An aspartate sits in a short loop between a helix and a strand of a bacterial RNA methyltransferase, the target here. It carries a negative charge, as do several residues nearby. The starting binder is a helical minibinder of 92 residues.

Target sequence: MQIESLQNQKIKNLLKLQEKSRERKNQGLFIVEGTQENELAINGGYEAVEVYICEDIYEANIKFGNPRRFEITRAIFEKIAYRKSTGGVIGVYKTKSSNLEDLNLPENPLVVVLEAVEKPGNLGAVLRTGDGAKVDAVIVCDETVDFFNPNVIRSSVGTLFTNNIASASKEAVLEFFTERNVQIVSTFLRDETISLYEANFTSGSAIILGTEATGLSDFWADNSDVLIKIPMLGFVDSLNVSNAAAICVYEAVRQRQ

Starting binder sequence: DRRYYEIARDLYRRLEEEMAEGFELYREYAPFFRYFAELLADAENPRLKLIHSALRKAFAVASGGGTEEEYRRIAGQLHRRLRNYIAAYEAQ

Predicted structure:
Amino acid sequence: MQIESLQNQKIKNLLKLQEKSRERKNQGLFIVEGTQENELAINGGYEAVEVYICEDIYEANIKFGNPRRFEITRAIFEKIAYRKSTGGVIGVYKTKSSNLEDLNLPENPLVVVLEAVEKPGNLGAVLRTGDGAKVDAVIVCDETVDFFNPNVIRSSVGTLFTNNIASASKEAVLEFFTERNVQIVSTFLRDETISLYEANFTSGSAIILGTEATGLSDFWADNSDVLIKIPMLGFVDSLNVSNAAAICVYEAVRQRQ
Amino acid sequence: DRRYYEIARDLYRRLEEEMAEGFELYREYAPFFRYFAELLADAENPRLKLIHSALRKAFAVASGGGTEEEYRRIAGQLHRRLRNYIAAYEAQ
């Protein structure tokens, strides 16, 4: 089926799914732009319900299964696409739940936890780090987080779909790790804080990070087994959360080799 | 210092014995936690400060301030903090 008009209801719905978290939630759908991102979503077990192909651009052979397929003109594709170089393909997928109970962690897991997400780009960057380090999960302490925001997918380069993800209240996350005897390591400054490089990550560890604006709440400082800092040697007293996560995670990777 | 390390090893061993027996008699451990908290009260090491904080919480719960479930959580936290300190000391 070929779509030649921006007034088509299917195209209008793609724009809604692109722009509005409420529409993604109400429809249980999200969009994926790009060849690699769509391949990762399929390999991650997500179900494609529709696929929009610009034949002038599309050169891949992604195995979508049996979605409804639509051909769109280059003009329409360029209207929808975030960065006009994304492979001529847009998939529409069913969302999945992100419950803590669905995580199947190994005995000595390495997990990243964000108390909150200020910017979708930071979450995507943390997911990219999580993929590279093969962390066992990325968890957000915000029950309303929208993992399927196109900006998260794009900034993760599709590695949202290669991570085990979950969201829950901070209390539920604390209990989840306490029940599993996983040490809780928080980035927080107190008298008892040690350098990141003095912490031991060879056993099961959940690394908890807050935002640059507010840092972690006292809830995490009071309930952590270890408080760490990244030594700051210059003018700034903090790093972007995604950079801090990468530094902490890869210290853990270094210790576990 | 070695004195604090020996205190931490003794506390760790005793805590593991309690964990193996179960937590039904946790209130009987209040004097034990107070004793160890006093031994570590002046420690400067960051890891020992975290152990001391957990000991004070364990004492508060065992002495009548909390439930068995709260105690299980604090005992687990104390156990993990002790493990961290002991491992760091032995690696020097």
């Amino acid at each position: 089926m070929q779509i030649e008009s921006l007034q088509n209801q299917k195209i209008k719905n793609l724009l809604k799914l692109q722009e509005k978290s409420r529409e993604r939630k109400n429809q249980g759908l999200f969009i994926v732009e790009g060849t690699q991102e769509n391949e990762l979503a399929i390999n991650g077990g997500y179900e494609a319900v529709e696929v929009y192909i610009c034949e002038d651009i599309y050169e891949a052979n992604i195995k979508f299964g049996n979605p409804r397929r639509f051909e769109i003109t280059r003009a329409i594709f360029e209207k929808i696409a975030y960065r006009k170089s994304t492979g001529g393909v847009i998939g529409v997928y069913k969302t999945k739940s992100s419950n803590l109970e669905d995580l199947n962690l190994p005995e000595n897991p390495l997990v990243v936890v964000l108390e909150a997400v200020e910017k979708p780009g930071n979450l995507g960057a943390v997911l990219r780090t999580g993929d590279g380090a093969k962390v066992d999960a990325v968890i957000v302490c915000d029950e309303t987080v929208d993992f399927f925001n196109p900006n998260v997918i794009r900034s993760s380069v599709g590695t949202l779909f290669t991570n085990n993800i979950a969201s829950a209240s901070k209390e539920a996350v604390l209990e989840f790790f306490t029940e599993r005897n996983v040490q809780i390591v928080s980035t927080f400054l107190r008298d008892e804080t040690i350098s990141l490089y003095e912490a031991n990550f060879t056993s099961g560890s959940a690394i908890i990070l807050g935002t640059e604006a507010t840092g972690l709440s006292d809830f995490w400082a009071d309930n952590s087994d270890v408080l760490i800092k990244i030594p700051m040697l210059g003018f700034v007293d903090s790093l972007n959360v995604s950079n801090a996560a990468a530094i902490c995670v890869y210290e853990a990777v270094r210790q576990r080799q | 210092d070695r004195r604090y390390y020996e205190i931490a090893r003794d506390l760790y061993r005793r805590l593991e014995e309690e964990m193996a027996e179960g937590f039904e008699l946790y209130r009987e451990y209040a004097p034990f936690f107070r004793y160890f908290a006093e031994l570590l009260a002046d420690a400067e090491n960051p890891r020992l400060k975290l152990i001391h904080s957990a000991l004070r919480k364990a004492f508060a719960v065992a002495s009548g301030g909390g439930t068995e479930e709260e105690y299980r959580r604090i005992a687990g936290q104390l156990h993990r903090r002790l493990r961290n300190y002991i491992a760091a000391y032995e690696a020097q």

All structures and effects on binding are computed estimates, and none has been tested by experiment.

## Trial 1: Positions 80 and 81

Q: What happens when R80Q+R81M replaces two adjacent arginines in the binder's fourth helix?

A: The variant is predicted to bind worse than the starting design and is set aside. Neither can be placed reliably on the target, so contacts offer no explanation. Losing two positive charges may be unfavorable against an acidic surface.

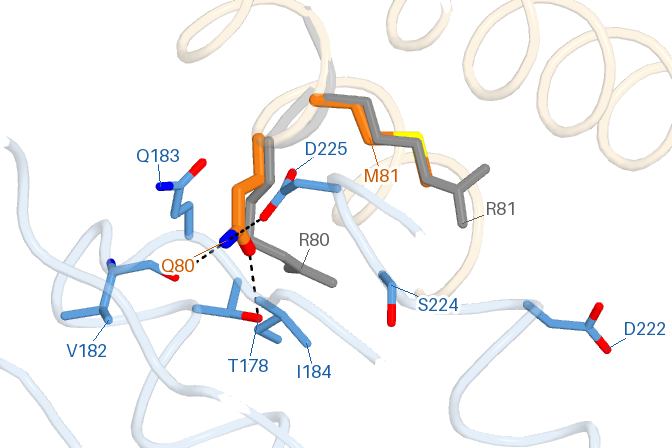
R80Q+R81M near target Gln183, Asp222 and Asp225, with the old binder laid onto the new pose, old side chains in gray, new ones in orange and target residues in blue. Here and below, any dashes link polar atoms that lie close in one sampled model; the text follows the consensus of the predictions, so the two can differ.

## Trial 2: Positions 81 and 84

Q: What if R81Q+N84R moves an arginine about one turn along that helix?

A: The predicted effect is negative, and the starting design stays. The binding geometry is again uncertain. Since net charge is unchanged, the placement of side chains seems to matter beyond their total charge.

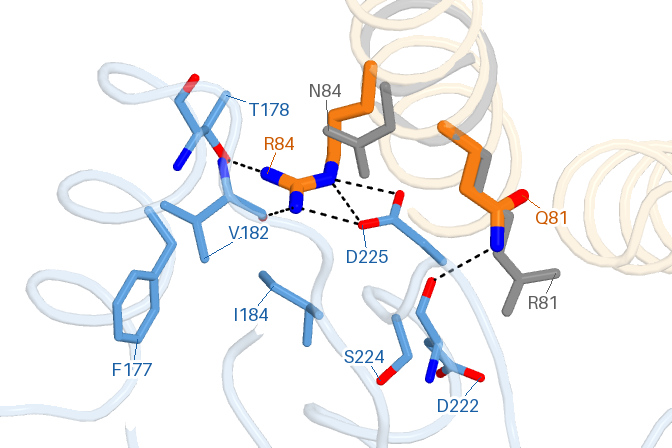
R81Q+N84R near target Thr178, Asp222 and Asp225, with the old binder laid onto the new pose.

## Trial 3: Position 47

Q: How does R47G, which removes a side chain from the binder's third helix, fare?

A: It is expected to reduce affinity and is dropped. There are no dependable contacts to compare. Glycine both removes a charge and tends to destabilize helices, and either could contribute.

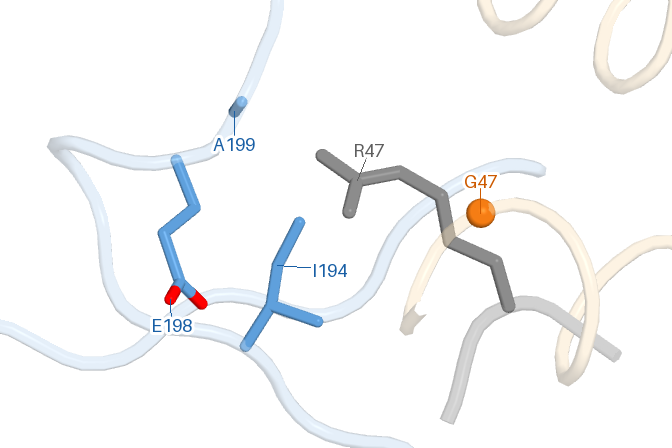
R47G beside target Ile194, Glu198 and Ala199.

## Trial 4: Position 83

Q: What does R83Q, an exchange of arginine for a neutral amide in the fourth helix, do?

A: Predicted binding is about the same, so the starting design remains the best design so far. Neither version has a well-defined position on the target, but the result suggests that the binder's arginines are not all equally important.

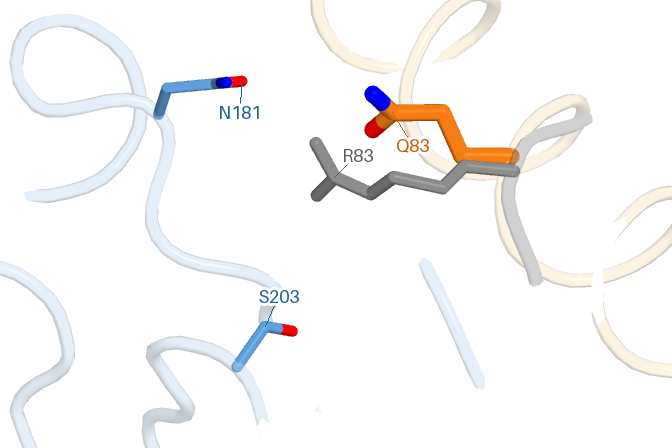
R83Q with target Asn181 and Ser203.

## Trial 5: Positions 69 and 84

Q: What follows from E69H+N84L, at opposite ends of the fourth helix?

A: The pair is predicted to bind better and is carried forward. The binder now takes a credible position in the model, where its His69 donates or accepts a hydrogen bond with target Glu175 and its Leu84 rests against Gln183 in a target strand.

Replacing the binder's Glu69 may relieve repulsion between acids, while leucine offers more nonpolar surface and suits a helix better than asparagine. The trial does not separate these contributions.

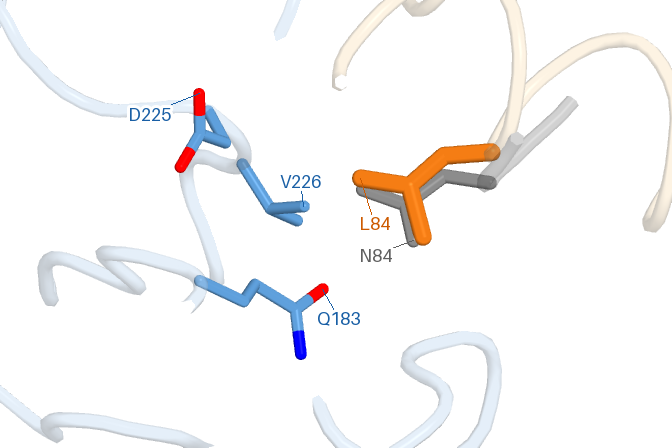
N84L beside target Gln183, Asp225 and Val226.

## Trial 6: Position 80

Q: What is the effect of R80Y, which puts an aromatic ring on the fourth helix?

A: It is expected to reduce affinity sharply and is discarded. In the best design so far, the binder's Arg80 lies against target Asn181 and Asp225 and forms a salt bridge with the aspartate. With tyrosine, the model no longer settles on a reliable complex. A neutral ring cannot reproduce that charge pairing, which probably explains the loss.

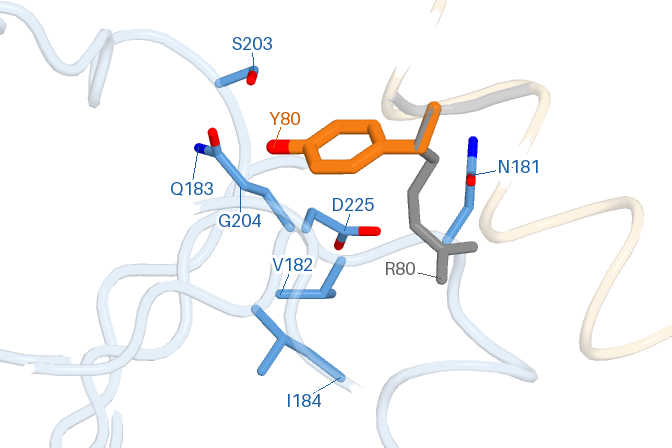
R80Y near target Asn181, Gln183 and Asp225, with the variant laid onto the earlier design's pose.

## Trial 7: Position 84

Q: How does the binder respond to L84I, a change of shape at the same size?

A: The predicted effect is positive, and isoleucine is kept. The binder's Leu84 touches target Gln183, whereas Ile84 also reaches Val226 in a target strand. Isoleucine branches closer to the backbone, which appears to fit its nonpolar surface more closely to this patch.

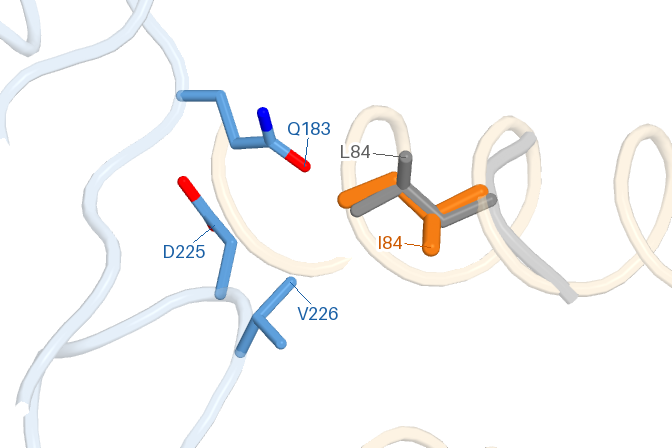
L84I with target Gln183, Asp225 and Val226.

## Trial 8: Position 73

Q: What about R73M, which puts a flexible, uncharged side chain early in the fourth helix?

A: This variant is predicted to bind better and becomes the best design so far. The binder's Arg73 only grazes target Leu174, Glu175 and Asn223, while Met73 settles against Glu175 and Thr178. The arginine makes no salt bridge despite the nearby acid, so trading its charge for closer packing plausibly pays off.

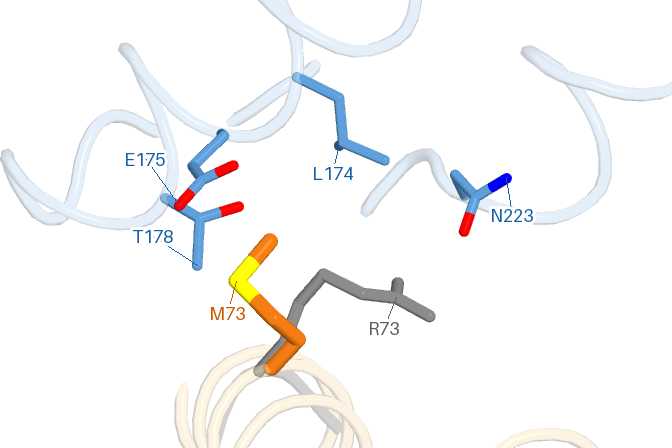
R73M among target Leu174, Glu175, Thr178 and Asn223.

## Trial 9: Positions 46 and 81

Q: What happens when P46V+R81Y alters the third and fourth helices together?

A: The predicted effect is strongly negative, and neither substitution is kept. Beforehand, the binder's Pro46 sits against Glu192 and Ile194 in a target loop. Its Arg81 hydrogen bonds to the backbone of target Asp222 and Ser224 and leans on Asp225.

The variant has no trustworthy placement. Tyrosine lacks arginine's array of hydrogen bond donors, and valine lacks proline's rigid ring, so either change could be responsible.

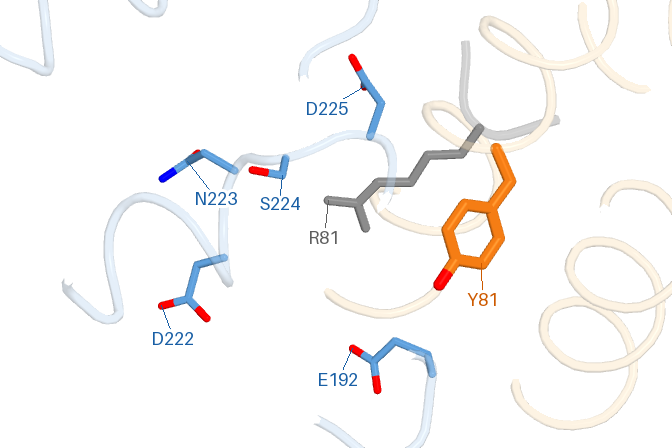
R81Y near target Asp222, Ser224 and Asp225.

## Trial 10: Positions 50 and 73

Q: How does L50D+M73H, which makes two nonpolar binder positions polar, turn out?

A: The variant is predicted to bind far worse and is rejected. In the best design so far, the binder's Leu50 contacts target Glu192, and its Met73 contacts Glu175 and Thr178. After the substitutions, the arrangement of the complex is uncertain. An aspartate near target Glu192 would likely be repelled, though histidine may also disturb packing, and neither is tested alone.

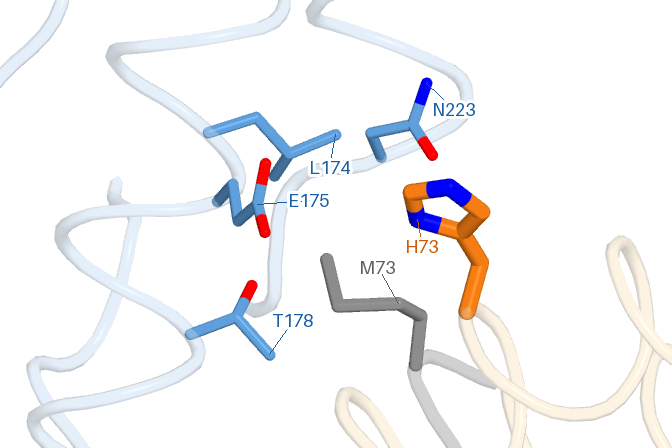
M73H with target Leu174, Glu175, Thr178 and Asn223.

## Trial 11: Positions 57 and 77

Q: What comes of K57R+Q77L, which keeps a positive charge on the third helix and removes an amide from the fourth?

A: Together they are expected to enhance affinity, and both are carried forward. The binder's Arg57 hydrogen bonds to the backbone of target Asp222, as lysine does. Its Leu77 packs against target Asn223, replacing the hydrogen bond from Gln77 to that residue's backbone.

Contacts also shift elsewhere. Binder Lys49, Leu50 and Ile84 gain contact with target Asp191, Leu227 and Asp225, respectively. Meanwhile, binder Met73 leaves target Glu175 and Thr178, and binder Arg80 leaves target Asn181. The benefit may come from this resettling and cannot be assigned to one substitution.

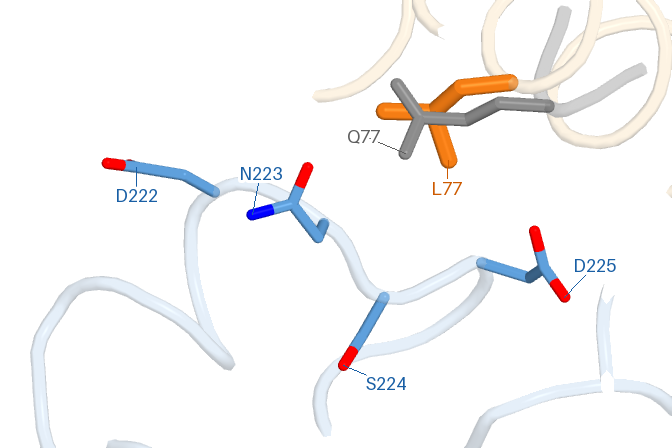
Q77L beside target Asp222, Asn223, Ser224 and Asp225.

## Trial 12: Position 77

Q: What does shortening the new leucine with L77V do?

A: Valine is predicted to make the design bind worse, so Leu77 stays. Both side chains touch target Asn223, and the variant even adds a contact between binder Met73 and target Leu174, so the contacts alone do not explain the result. Valine's shorter reach or weaker preference for helices may be the cause.

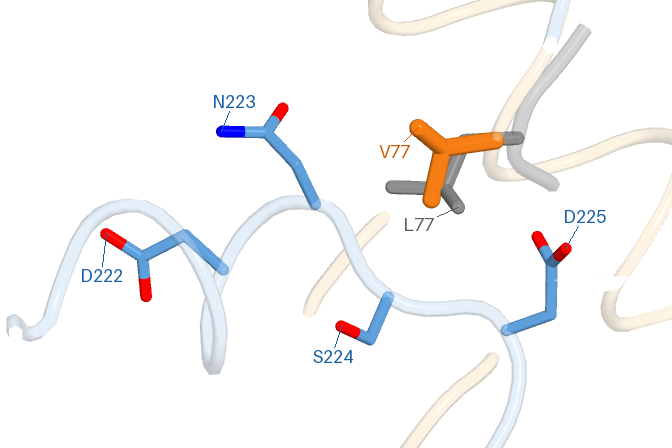
L77V beside target Asp222, Asn223, Ser224 and Asp225.

## Trial 13: Position 46

Q: What is the result of P46Y, near the start of the binder's third helix?

A: A large reduction in affinity is expected, and proline is retained. The binder's Pro46 fits against target Glu192 and Ile194, whereas the tyrosine variant cannot be positioned with confidence. A compact, rigid ring may both fit this loop and define the start of the helix, which would also agree with the earlier pair containing valine.

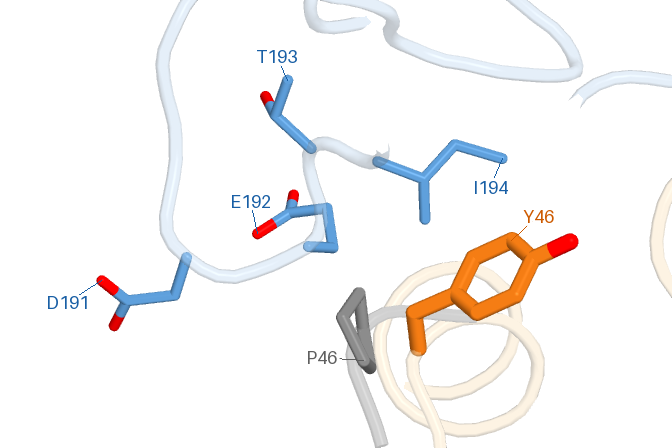
P46Y near target Asp191, Glu192, Thr193 and Ile194.

## Trial 14: Position 81

Q: What happens when R81A trims an arginine on the fourth helix to a methyl group?

A: The variant is predicted to bind far worse and is not adopted. The binder's Arg81 hydrogen bonds to the backbone of target Ala221, Asp222 and Ser224 and rests on Asp225. With alanine, no convincing complex emerges.

Arginine probably caps the end of the target helix, where backbone carbonyls are free to accept hydrogen bonds. Alanine cannot do this, and the earlier pairs with methionine, glutamine or tyrosine here are consistent with that reading.

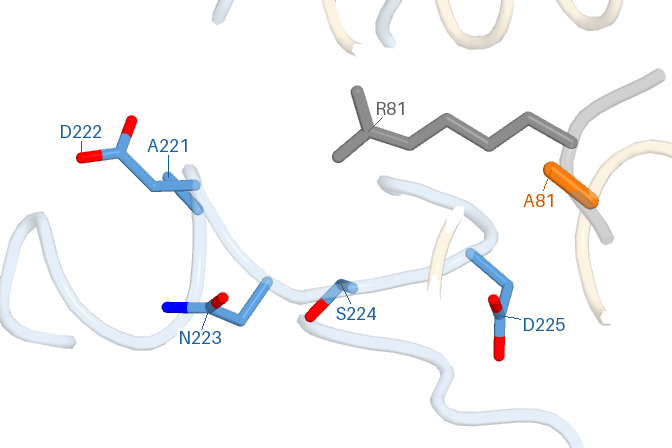
R81A near target Ala221, Asp222, Ser224 and Asp225.

## What the predictions favor

The best design overall comes from trial 11 and carries K57R+E69H+R73M+Q77L+N84I relative to the start. It is predicted to bind far better than the starting design, with a confidently modeled interface.

Final binder sequence: DRRYYEIARDLYRRLEEEMAEGFELYREYAPFFRYFAELLADAENPRLKLIHSALRRAFAVASGGGTEHEYRMIAGLLHRRLRIYIAAYEAQ

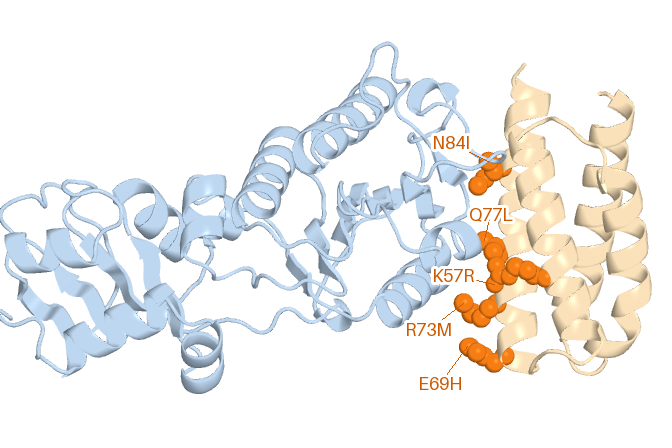
The whole final complex, with the target in pale blue, the binder in pale orange and side chains that differ from the start as orange spheres.

The predictions favor a binder with arginines around the target stretch from Ala221 to Asp225. Binder Arg80 supplies the salt bridge to Asp225, while Arg81 and Arg57 bond to the backbone, although lysine at 57 makes the same contact. Beside them, nonpolar shape matters: leucine is preferred to valine at 77, against target Asn223, and isoleucine to leucine at 84, against target Gln183, Asp225 and Val226. Binder His69 and Met73 remain in the sequence but are not among the final contacts.

On the binder's third helix, Pro46, Lys49 and Leu50 cover the target loop from Asp191 to Ile194, and Arg47 reaches target Ile194 and the backbone of Glu198. The models argue against a bulky aromatic at binder position 46, glycine at 47 and replacing the arginine at 80 or 81. More tentatively, they disfavor an acid at 50, where a nonpolar side chain can lie against target Glu192 and Leu227.